The starting design was a nanobody modelled against the xylosyltransferase oxt-like protein of Mytilus, or possibly one domain of it.

Target sequence: MNPDVSPTAAVSCLIKTCQNGNCVNDSCQCTPNYAGDYCQKAYSLSGCYWNDLPVELIIPLITPQICVDACIKGSYEYAGLRIGYRCKCGTNISDPFQAAMSACDVDCNGDSAYKCGGAQAMSIYHIV

Starting nanobody: QVQLVESGGGLVQPGGSLRLSCAASGSRFSLNYMGWYRQAPGEQRESVASMYPFGLTTYADSVKGRFTISRDNAKNTVALQMNSLKPEDTAVYYCHAVFKDDDEDDDYWGQGTQVTVSS

Modelled complex:
């Protein structure tokens, strides 16, 4: 029963070992498509889906990386982004109903270089 | 109605420290997000440090290693410890919170607290 951990200090690079990245300024800088505190999880875009995911987070200035990182912290295997600011987490995609990628055309509020789903559809990332 | 109350701003010399605090009054709402933004004169408001669900934190590159965000869930407070302050950290600092309601319009901002780093 440990629902909340308030990080107060980063683990020093002198003792921190990043799996798929390098430690810089006491945090791991992950190589592309890796995430987690030690870059220990791979993730990839599974596609654009009409499906939903059960756990909703609202993250101002969201990017796909932030949503994926949050879902990893919650121990979920899927991270979905919708309408530019909503992040949803889940353990599976029940009965997948895939959409065309053009349905996931809304820019992320945190970085317009990325798409964060659409008005109705969700960009879903799989975390391994 | 939720109210955010900020404290801890002031004048400090370069290299000094300040601790900002932001308390969300009187609510049992599940906190989805709390964070700190700052705005210097003539600049756009920028995110400084954020506390997301499950304990995820992020920092602007310009403050990494110097600033630390922390949260006390029992008191619904978020603090920003600012060490090794530089003149470029001078700004009005705003607390920002989003609670677990469906609407994007349910976000809240404090009135701001001035931080001035000057000799």
């Amino acid at each position: 029963m440990n629902p909340d951990v308030s990080p107060t200090a980063a683990v020093s690079c002198l003792i921190k070992t990043c799996q798929n990245g390098n430690c810089v300024n006491d945090s791991c800088q992950c190589t592309p498509n890796y995430a987690g505190d030690y870059c220990q999880k791979a993730y990839s875009l599974s596609g654009c889906y009409w499906n939903d995911l059960p756990v909703e987070l609202i993250i101002p200035l969201i990017t796909p990386q932030i949503c994926v990182d949050a879902c990893i912290k919650g121990s979920y295997e899927y991270a979905g982004l919708r309408i530019g600011y909503r992040c949803k987490c889940g353990t599976n995609i029940s009965d997948p109903f895939q959409a065309a990628m053009s349905a996931c055309d809304v820019d992320c509020n945190g970085d317009s270089a990325y798409k964060c789903g659409g008005a109705q559809a969700m960009s879903i990332y799989h975390i391994v | 109605q939720v109210q955010l109350v900020e404290s801890g701003g002031g004048l400090v010399q370069p290299g000094g420290s300040l601790r900002l605090s932001c308390a969300a009054s009187g609510s049992r709402f599940s906190l989805n997000y709390m964070g700190w933004y700052r705005q210097a004169p003539g600049e756009q408001r920028e995110s400084v440090a954020s506390m997301y669900p499950f304990g995820l934190t992020t920092y602007a590159d310009s403050v990494k290693g110097r600033f630390t965000i922390s949260r006390d869930n029992a008191k619904n407070t978020v603090a920003l410890q600012m060490n090794s302050l530089k003149p470029e950290d001078t700004a009005v600092y705003y607390c920002h919170a989003v609670f677990k309601d469906d609407d994007e319009d349910d976000d809240y901002w404090g009135q701001g607290t001035q931080v001035t780093v000057s000799s």

Numbering runs sequentially along each chain, without an antibody scheme. The nanobody's CDR2 lay across a target strand (L57, I59) and helix (I66 to G74). In CDR1, N32 hydrogen-bonded to the backbone of target I58 and Y33 rested on target P60. V98 of CDR3 also met target I58, while the framework reached target S6 and T8.

All structures and binding changes here came from computational prediction, not measurement. Each mutant was built from and compared with the template, the best design so far. Swaps always refer to nanobody residues.

## Mutant 1: P53A and K100L

P53 in CDR2 lay against target L57, and K100 in CDR3 only grazed target E56. Together the swaps gave a predicted gain and entered the template. A53 kept the L57 contact and L100 settled against target E56 and I58, although nanobody N32 stopped packing on I58. Leucine plausibly covered this partly hydrophobic strand better than lysine, but neither swap was tested alone.

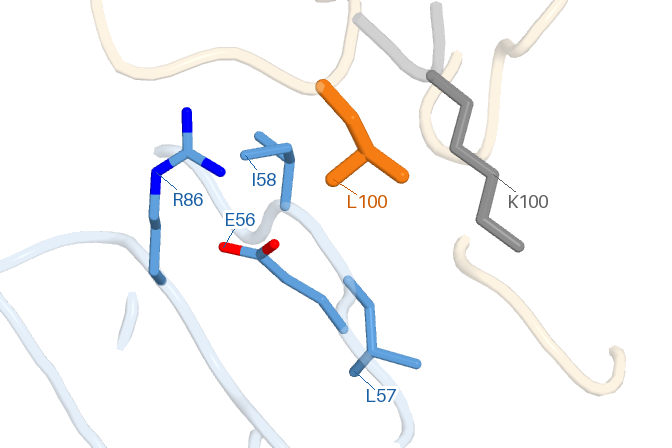
K100L beside target E56, L57, I58 and R86, with the old side chain gray, the new one orange and target residues blue. Each close-up shows one of several predicted models, with close polar atoms joined by dashes; some don't hold up in repeat predictions, and the text doesn't count them.

## Mutant 2: Y52W and D101E

Y52 in CDR2 sat on target I59 and I66, while D101 in CDR3 brushed target R86. The pair was computed to be strongly unfavorable, with no reliable binding pose. Tryptophan's larger ring may have fitted poorly against the isoleucines.

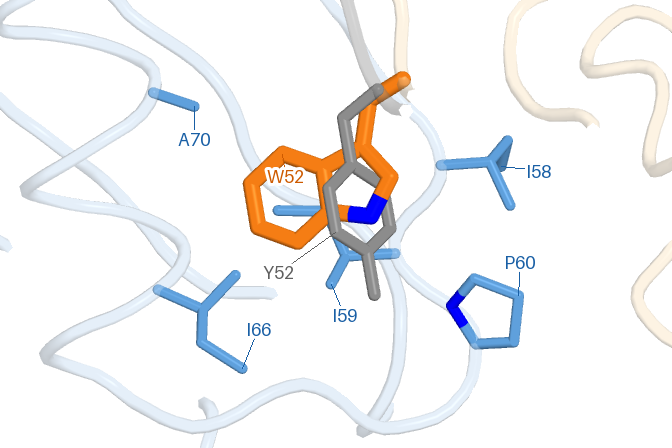
Y52W laid onto the template's pose, near target I59, P60 and I66.

## Mutant 3: F54W and L56K

In CDR2, F54 contacted target L57, K73 and G74, and L56 lay along the target helix at D69, A70 and K73. A large predicted loss followed, and the mutant could not be placed confidently. Tryptophan may have crowded the site, or lysine may have been repelled by target K73 despite the nearby D69.

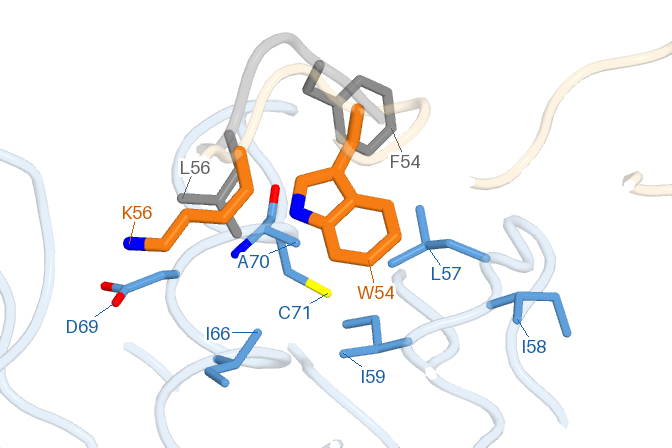
F54W and L56K laid onto the template's pose, near target L57, D69 and A70.

## Mutant 4: Y52R and D103E

Y52 covered target I59 and I66, whereas D103 in CDR3 made only glancing contact with target R86. These swaps were expected to reduce affinity sharply, and no dependable pose emerged. Charged arginine was probably a poor partner for the isoleucines, though D103E may have contributed.

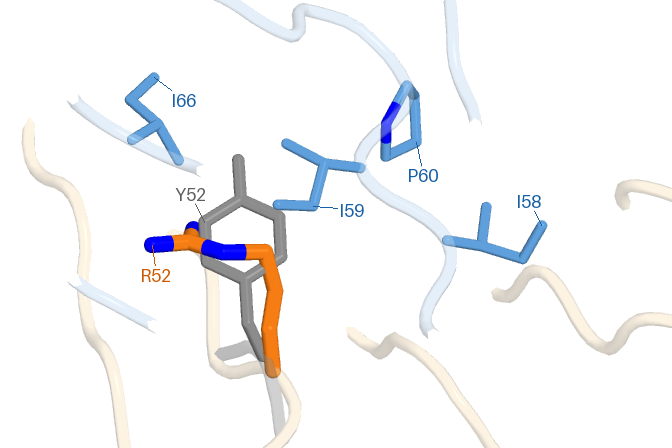
Y52R laid onto the template's pose, near target I59, P60 and I66.

## Mutant 5: T58L

T58 in CDR2 had no persistent contact with the target. Leucine there was computed to be highly unfavorable and left the pose uncertain. The contacts did not explain this; threonine's branched side chain may have supported the nanobody's own strand.

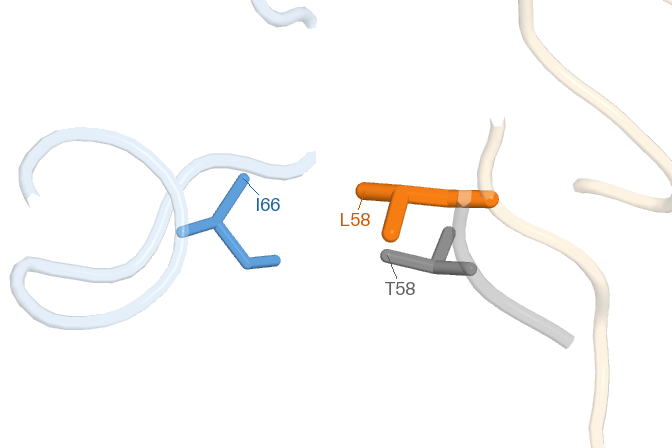
T58L near target I66.

## Mutant 6: F54M

F54 rested on target L57, K73 and G74. This lone swap produced a large predicted loss, without a trustworthy pose. Methionine is hydrophobic but flexible, suggesting that the site between strand and helix needed the shape of the flat phenyl ring.

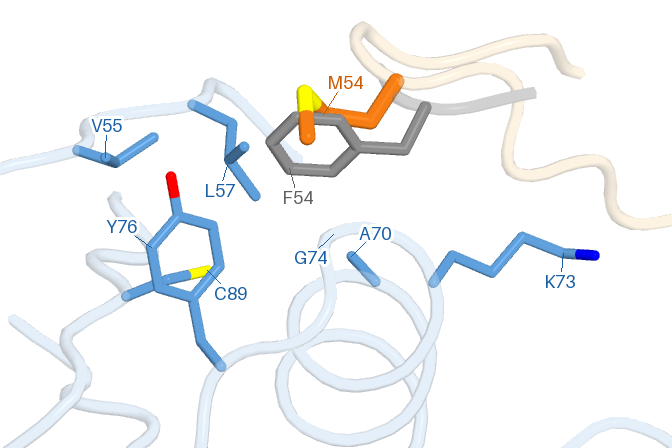
F54M laid onto the template's pose, among target V55, L57, K73, G74 and Y76.

## Mutant 7: Y33W, F54Y and L100V

Y33 touched target P60, F54 touched target L57, K73 and G74, and L100 touched target E56 and I58. Affinity was expected to fall steeply, and no convincing pose was found. A buried hydroxyl at position 54, extra bulk at 33 or shorter reach at 100 could each have been responsible.

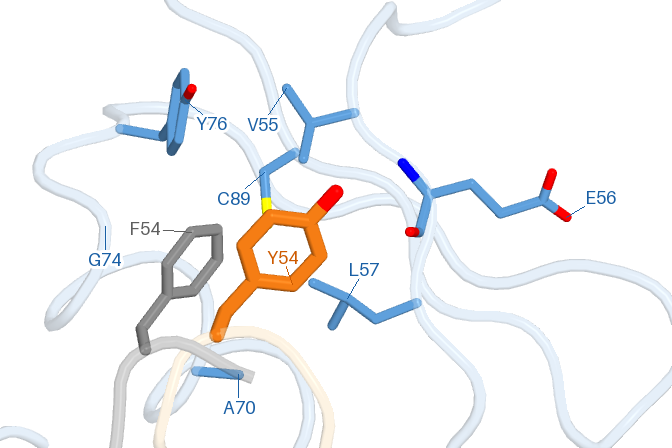
F54Y laid onto the template's pose, among target V55, L57, G74 and Y76.

## Mutant 8: G55S and D102P

G55 in CDR2 skimmed target K73, and D102 in CDR3 made no lasting target contact. The combination was computed to be very unfavorable, with the pose unresolved. Contacts offered little explanation, although proline might have restricted the CDR3 backbone.

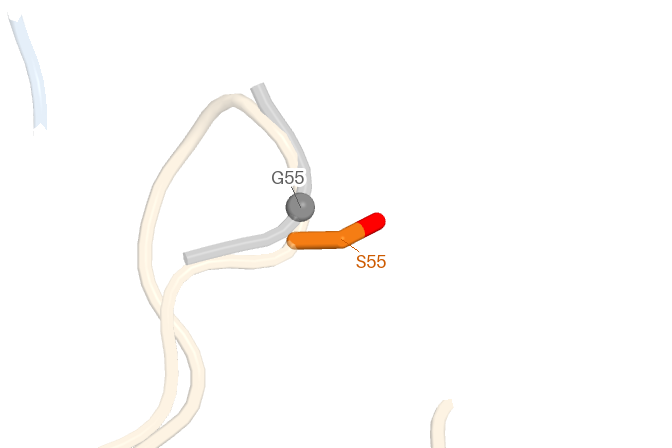
G55S, with no target residue close enough to draw.

## Mutant 9: G55L and E104Q

G55 lay at the fringe of target K73, while E104 in CDR3 had no stable target partner. The result was a large predicted loss and no reliable pose. Leucine may have suited the CDR2 turn poorly, or removing a negative charge from CDR3 may have mattered.

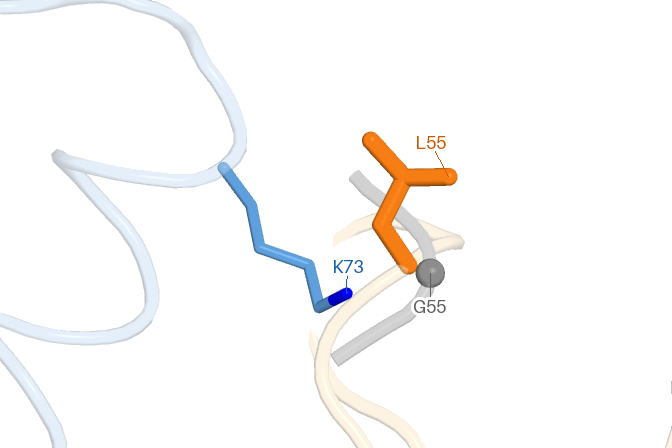
G55L laid onto the template's pose, near target K73.

## Mutant 10: Y52W and D102Q

The tyrosine on target I59 and I66 again became tryptophan, now with a swap at D102, which lacked regular target contact. This was expected to reduce affinity greatly, and placement was uncertain. Similar outcomes with different partner swaps cast suspicion on Y52W without isolating it.

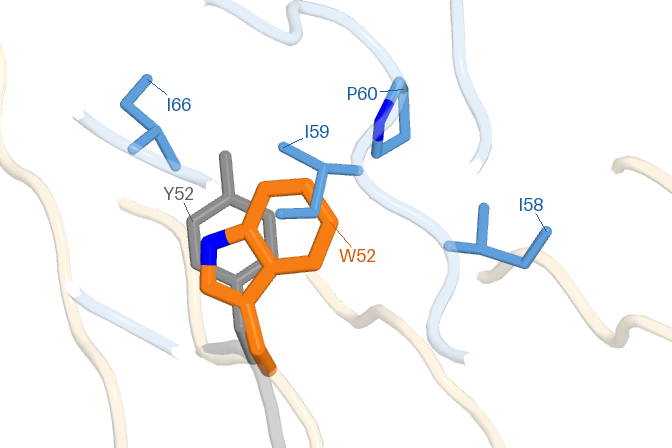
Y52W laid onto the template's pose, near target I58, I59, P60 and I66.

## Mutant 11: F29S, G55D and L56F

F29 in CDR1 had no sustained target contact, G55 grazed target K73, and L56 lay on target D69, A70 and K73. The trio was computed to be favorable and became the template. S29 stayed clear, D55 still only grazed K73, and F56 kept leucine's partners. Nanobody F54 additionally reached target V55, A70 and Y76. A broader ring on the helix may have seated CDR2 better, with aspartate complementing the nearby lysine, but the credit could not be divided. Evidently position 55 did not require glycine.

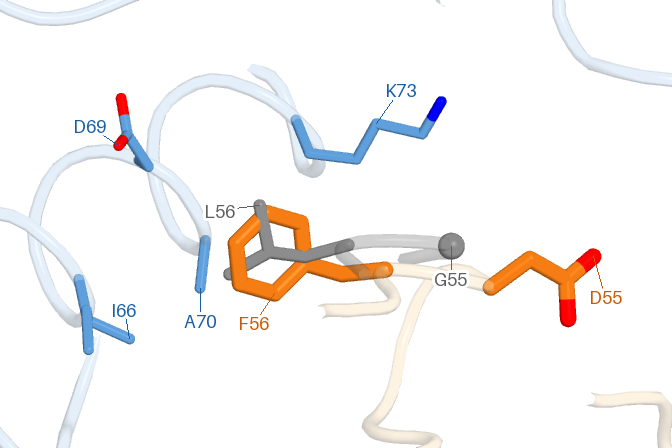
L56F and G55D beside target I66, D69, A70 and K73.

## Mutant 12: F54V and D105E

F54 now nestled among target V55, L57, A70, K73, G74 and Y76. D105 in CDR3 packed against and hydrogen-bonded to target Y85, and formed a salt bridge with target R86. Swapping both brought a large predicted loss and no credible pose. Valine probably underfilled the site, while the longer glutamate may have misaligned the polar contacts.

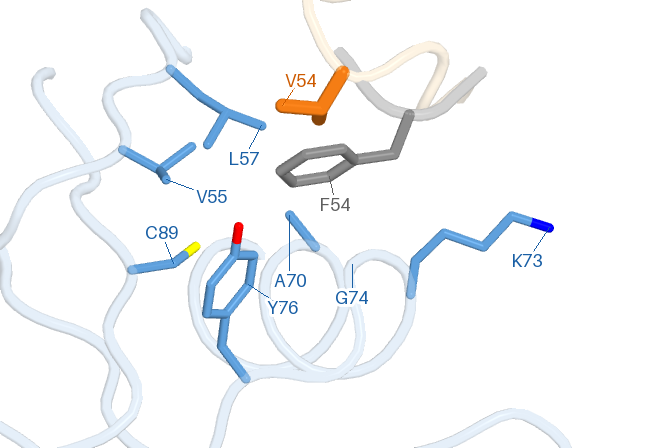
F54V laid onto the template's pose, among target V55, L57, A70, K73, G74 and Y76.

## Mutant 13: N32H and Y33H

N32 hydrogen-bonded to the backbone of target E56 and I58 and lay against target L57 and I58; Y33 rested on target P60. The histidines were expected to reduce affinity. H32 kept the packing but lost the hydrogen bonds, and H33 merely brushed I58. The pose shifted: nanobody F56 gained target I59, but A53 lost target L57, and F54 lost target V55 and A70. Asparagine's amide, which can both donate and accept hydrogen bonds, had probably aligned the nanobody on the strand.

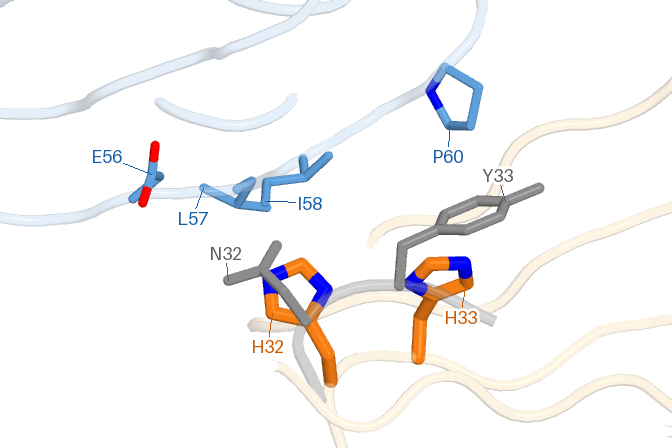
N32H and Y33H beside target E56, L57, I58 and P60.

## Mutant 14: N32S and F54I

N32 held the target backbone at E56 and I58, and F54 filled the site between target strand and helix. The mutant was computed to be strongly unfavorable and had no well-defined pose. Serine may have been too short to bridge the backbone, and isoleucine a poor substitute for the ring.

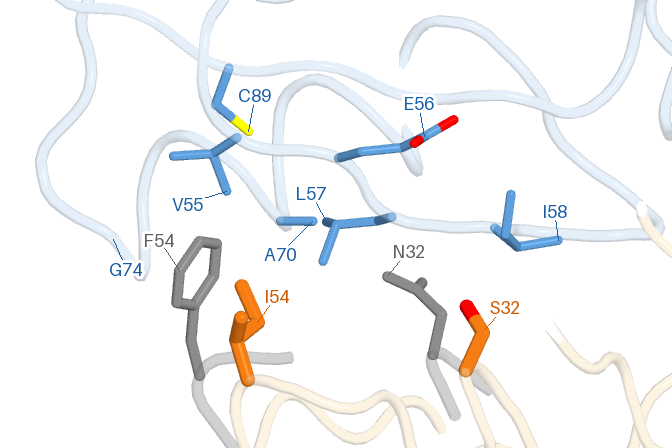
F54I and N32S near target V55, E56, L57, I58, A70 and G74.

## Mutant 15: Y33S and D102G

Y33 leaned on target P60, while D102 still had no consistent target contact. The pair was expected to enhance affinity and joined the template. S33 only brushed target I58 and G102 stayed clear, but nanobody D103 gained a backbone hydrogen bond to target R86. Nanobody N32 lost its bond to target E56, and F54 its contact with target A70. Glycine may have let CDR3 bend toward R86, and the P60 contact appeared dispensable, though neither swap was isolated.

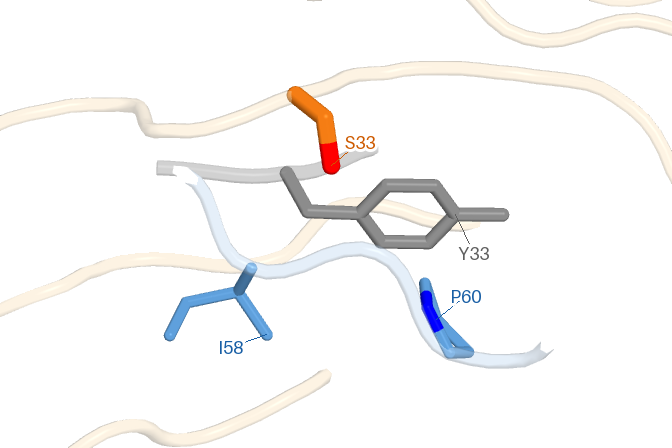
Y33S near target I58 and P60.

## Mutant 16: F99I

F99 in CDR3 did not steadily engage the target. Isoleucine there yielded a predicted gain and was kept. I99 also stayed off the target, but nanobody N32 recovered its hydrogen bond to the backbone of target E56. The benefit was presumably indirect, perhaps through loop positioning.

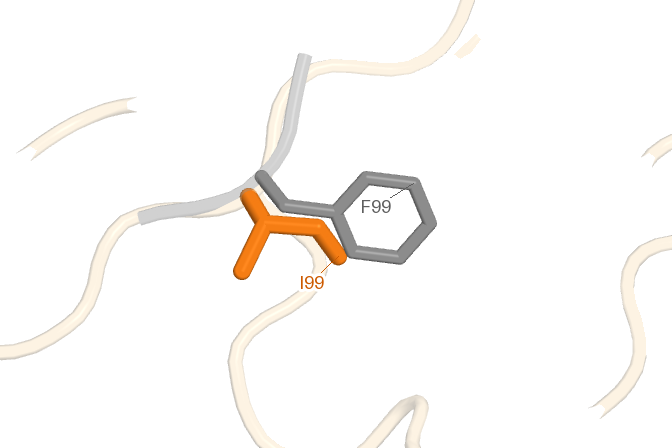
F99I, with no target residue close enough to draw.

## The final design and the target's preferences

Mutant 16 was the best overall, combining F29S, Y33S, P53A, G55D, L56F, F99I, K100L and D102G. It showed a large predicted gain over the start and a confidently modelled interface.

Final nanobody: QVQLVESGGGLVQPGGSLRLSCAASGSRSSLNSMGWYRQAPGEQRESVASMYAFDFTTYADSVKGRFTISRDNAKNTVALQMNSLKPEDTAVYYCHAVILDGDEDDDYWGQGTQVTVSS

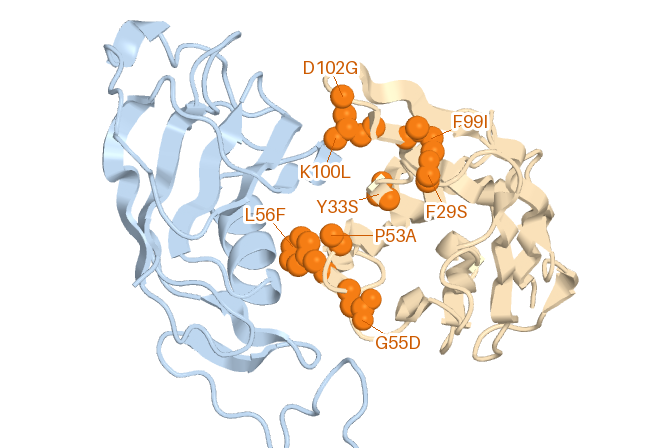
The final complex, with the target pale blue, the nanobody pale orange and side chains differing from the start as orange spheres.

The predictions favored a hydrophobic CDR2 face: Y52 on target L57 and I59, a small A53 on target L57, F54 between strand and helix, and F56 along target I66, D69, A70 and K73. At the target's E56 to I58 strand, they favored N32 for backbone hydrogen bonds, with nonpolar V98 and L100 covering I58. Acidic CDR3 residues completed the interface: D103 formed salt bridges with target R82 and R86 despite the like charge of nearby target E56, and D105 engaged target Y85 and R86.

The predictions argued against replacing nanobody F54 or introducing T58L. Less certainly, because other swaps accompanied them, they disfavored replacing N32 or Y52, placing lysine at 56, and lengthening the CDR3 aspartates to glutamate.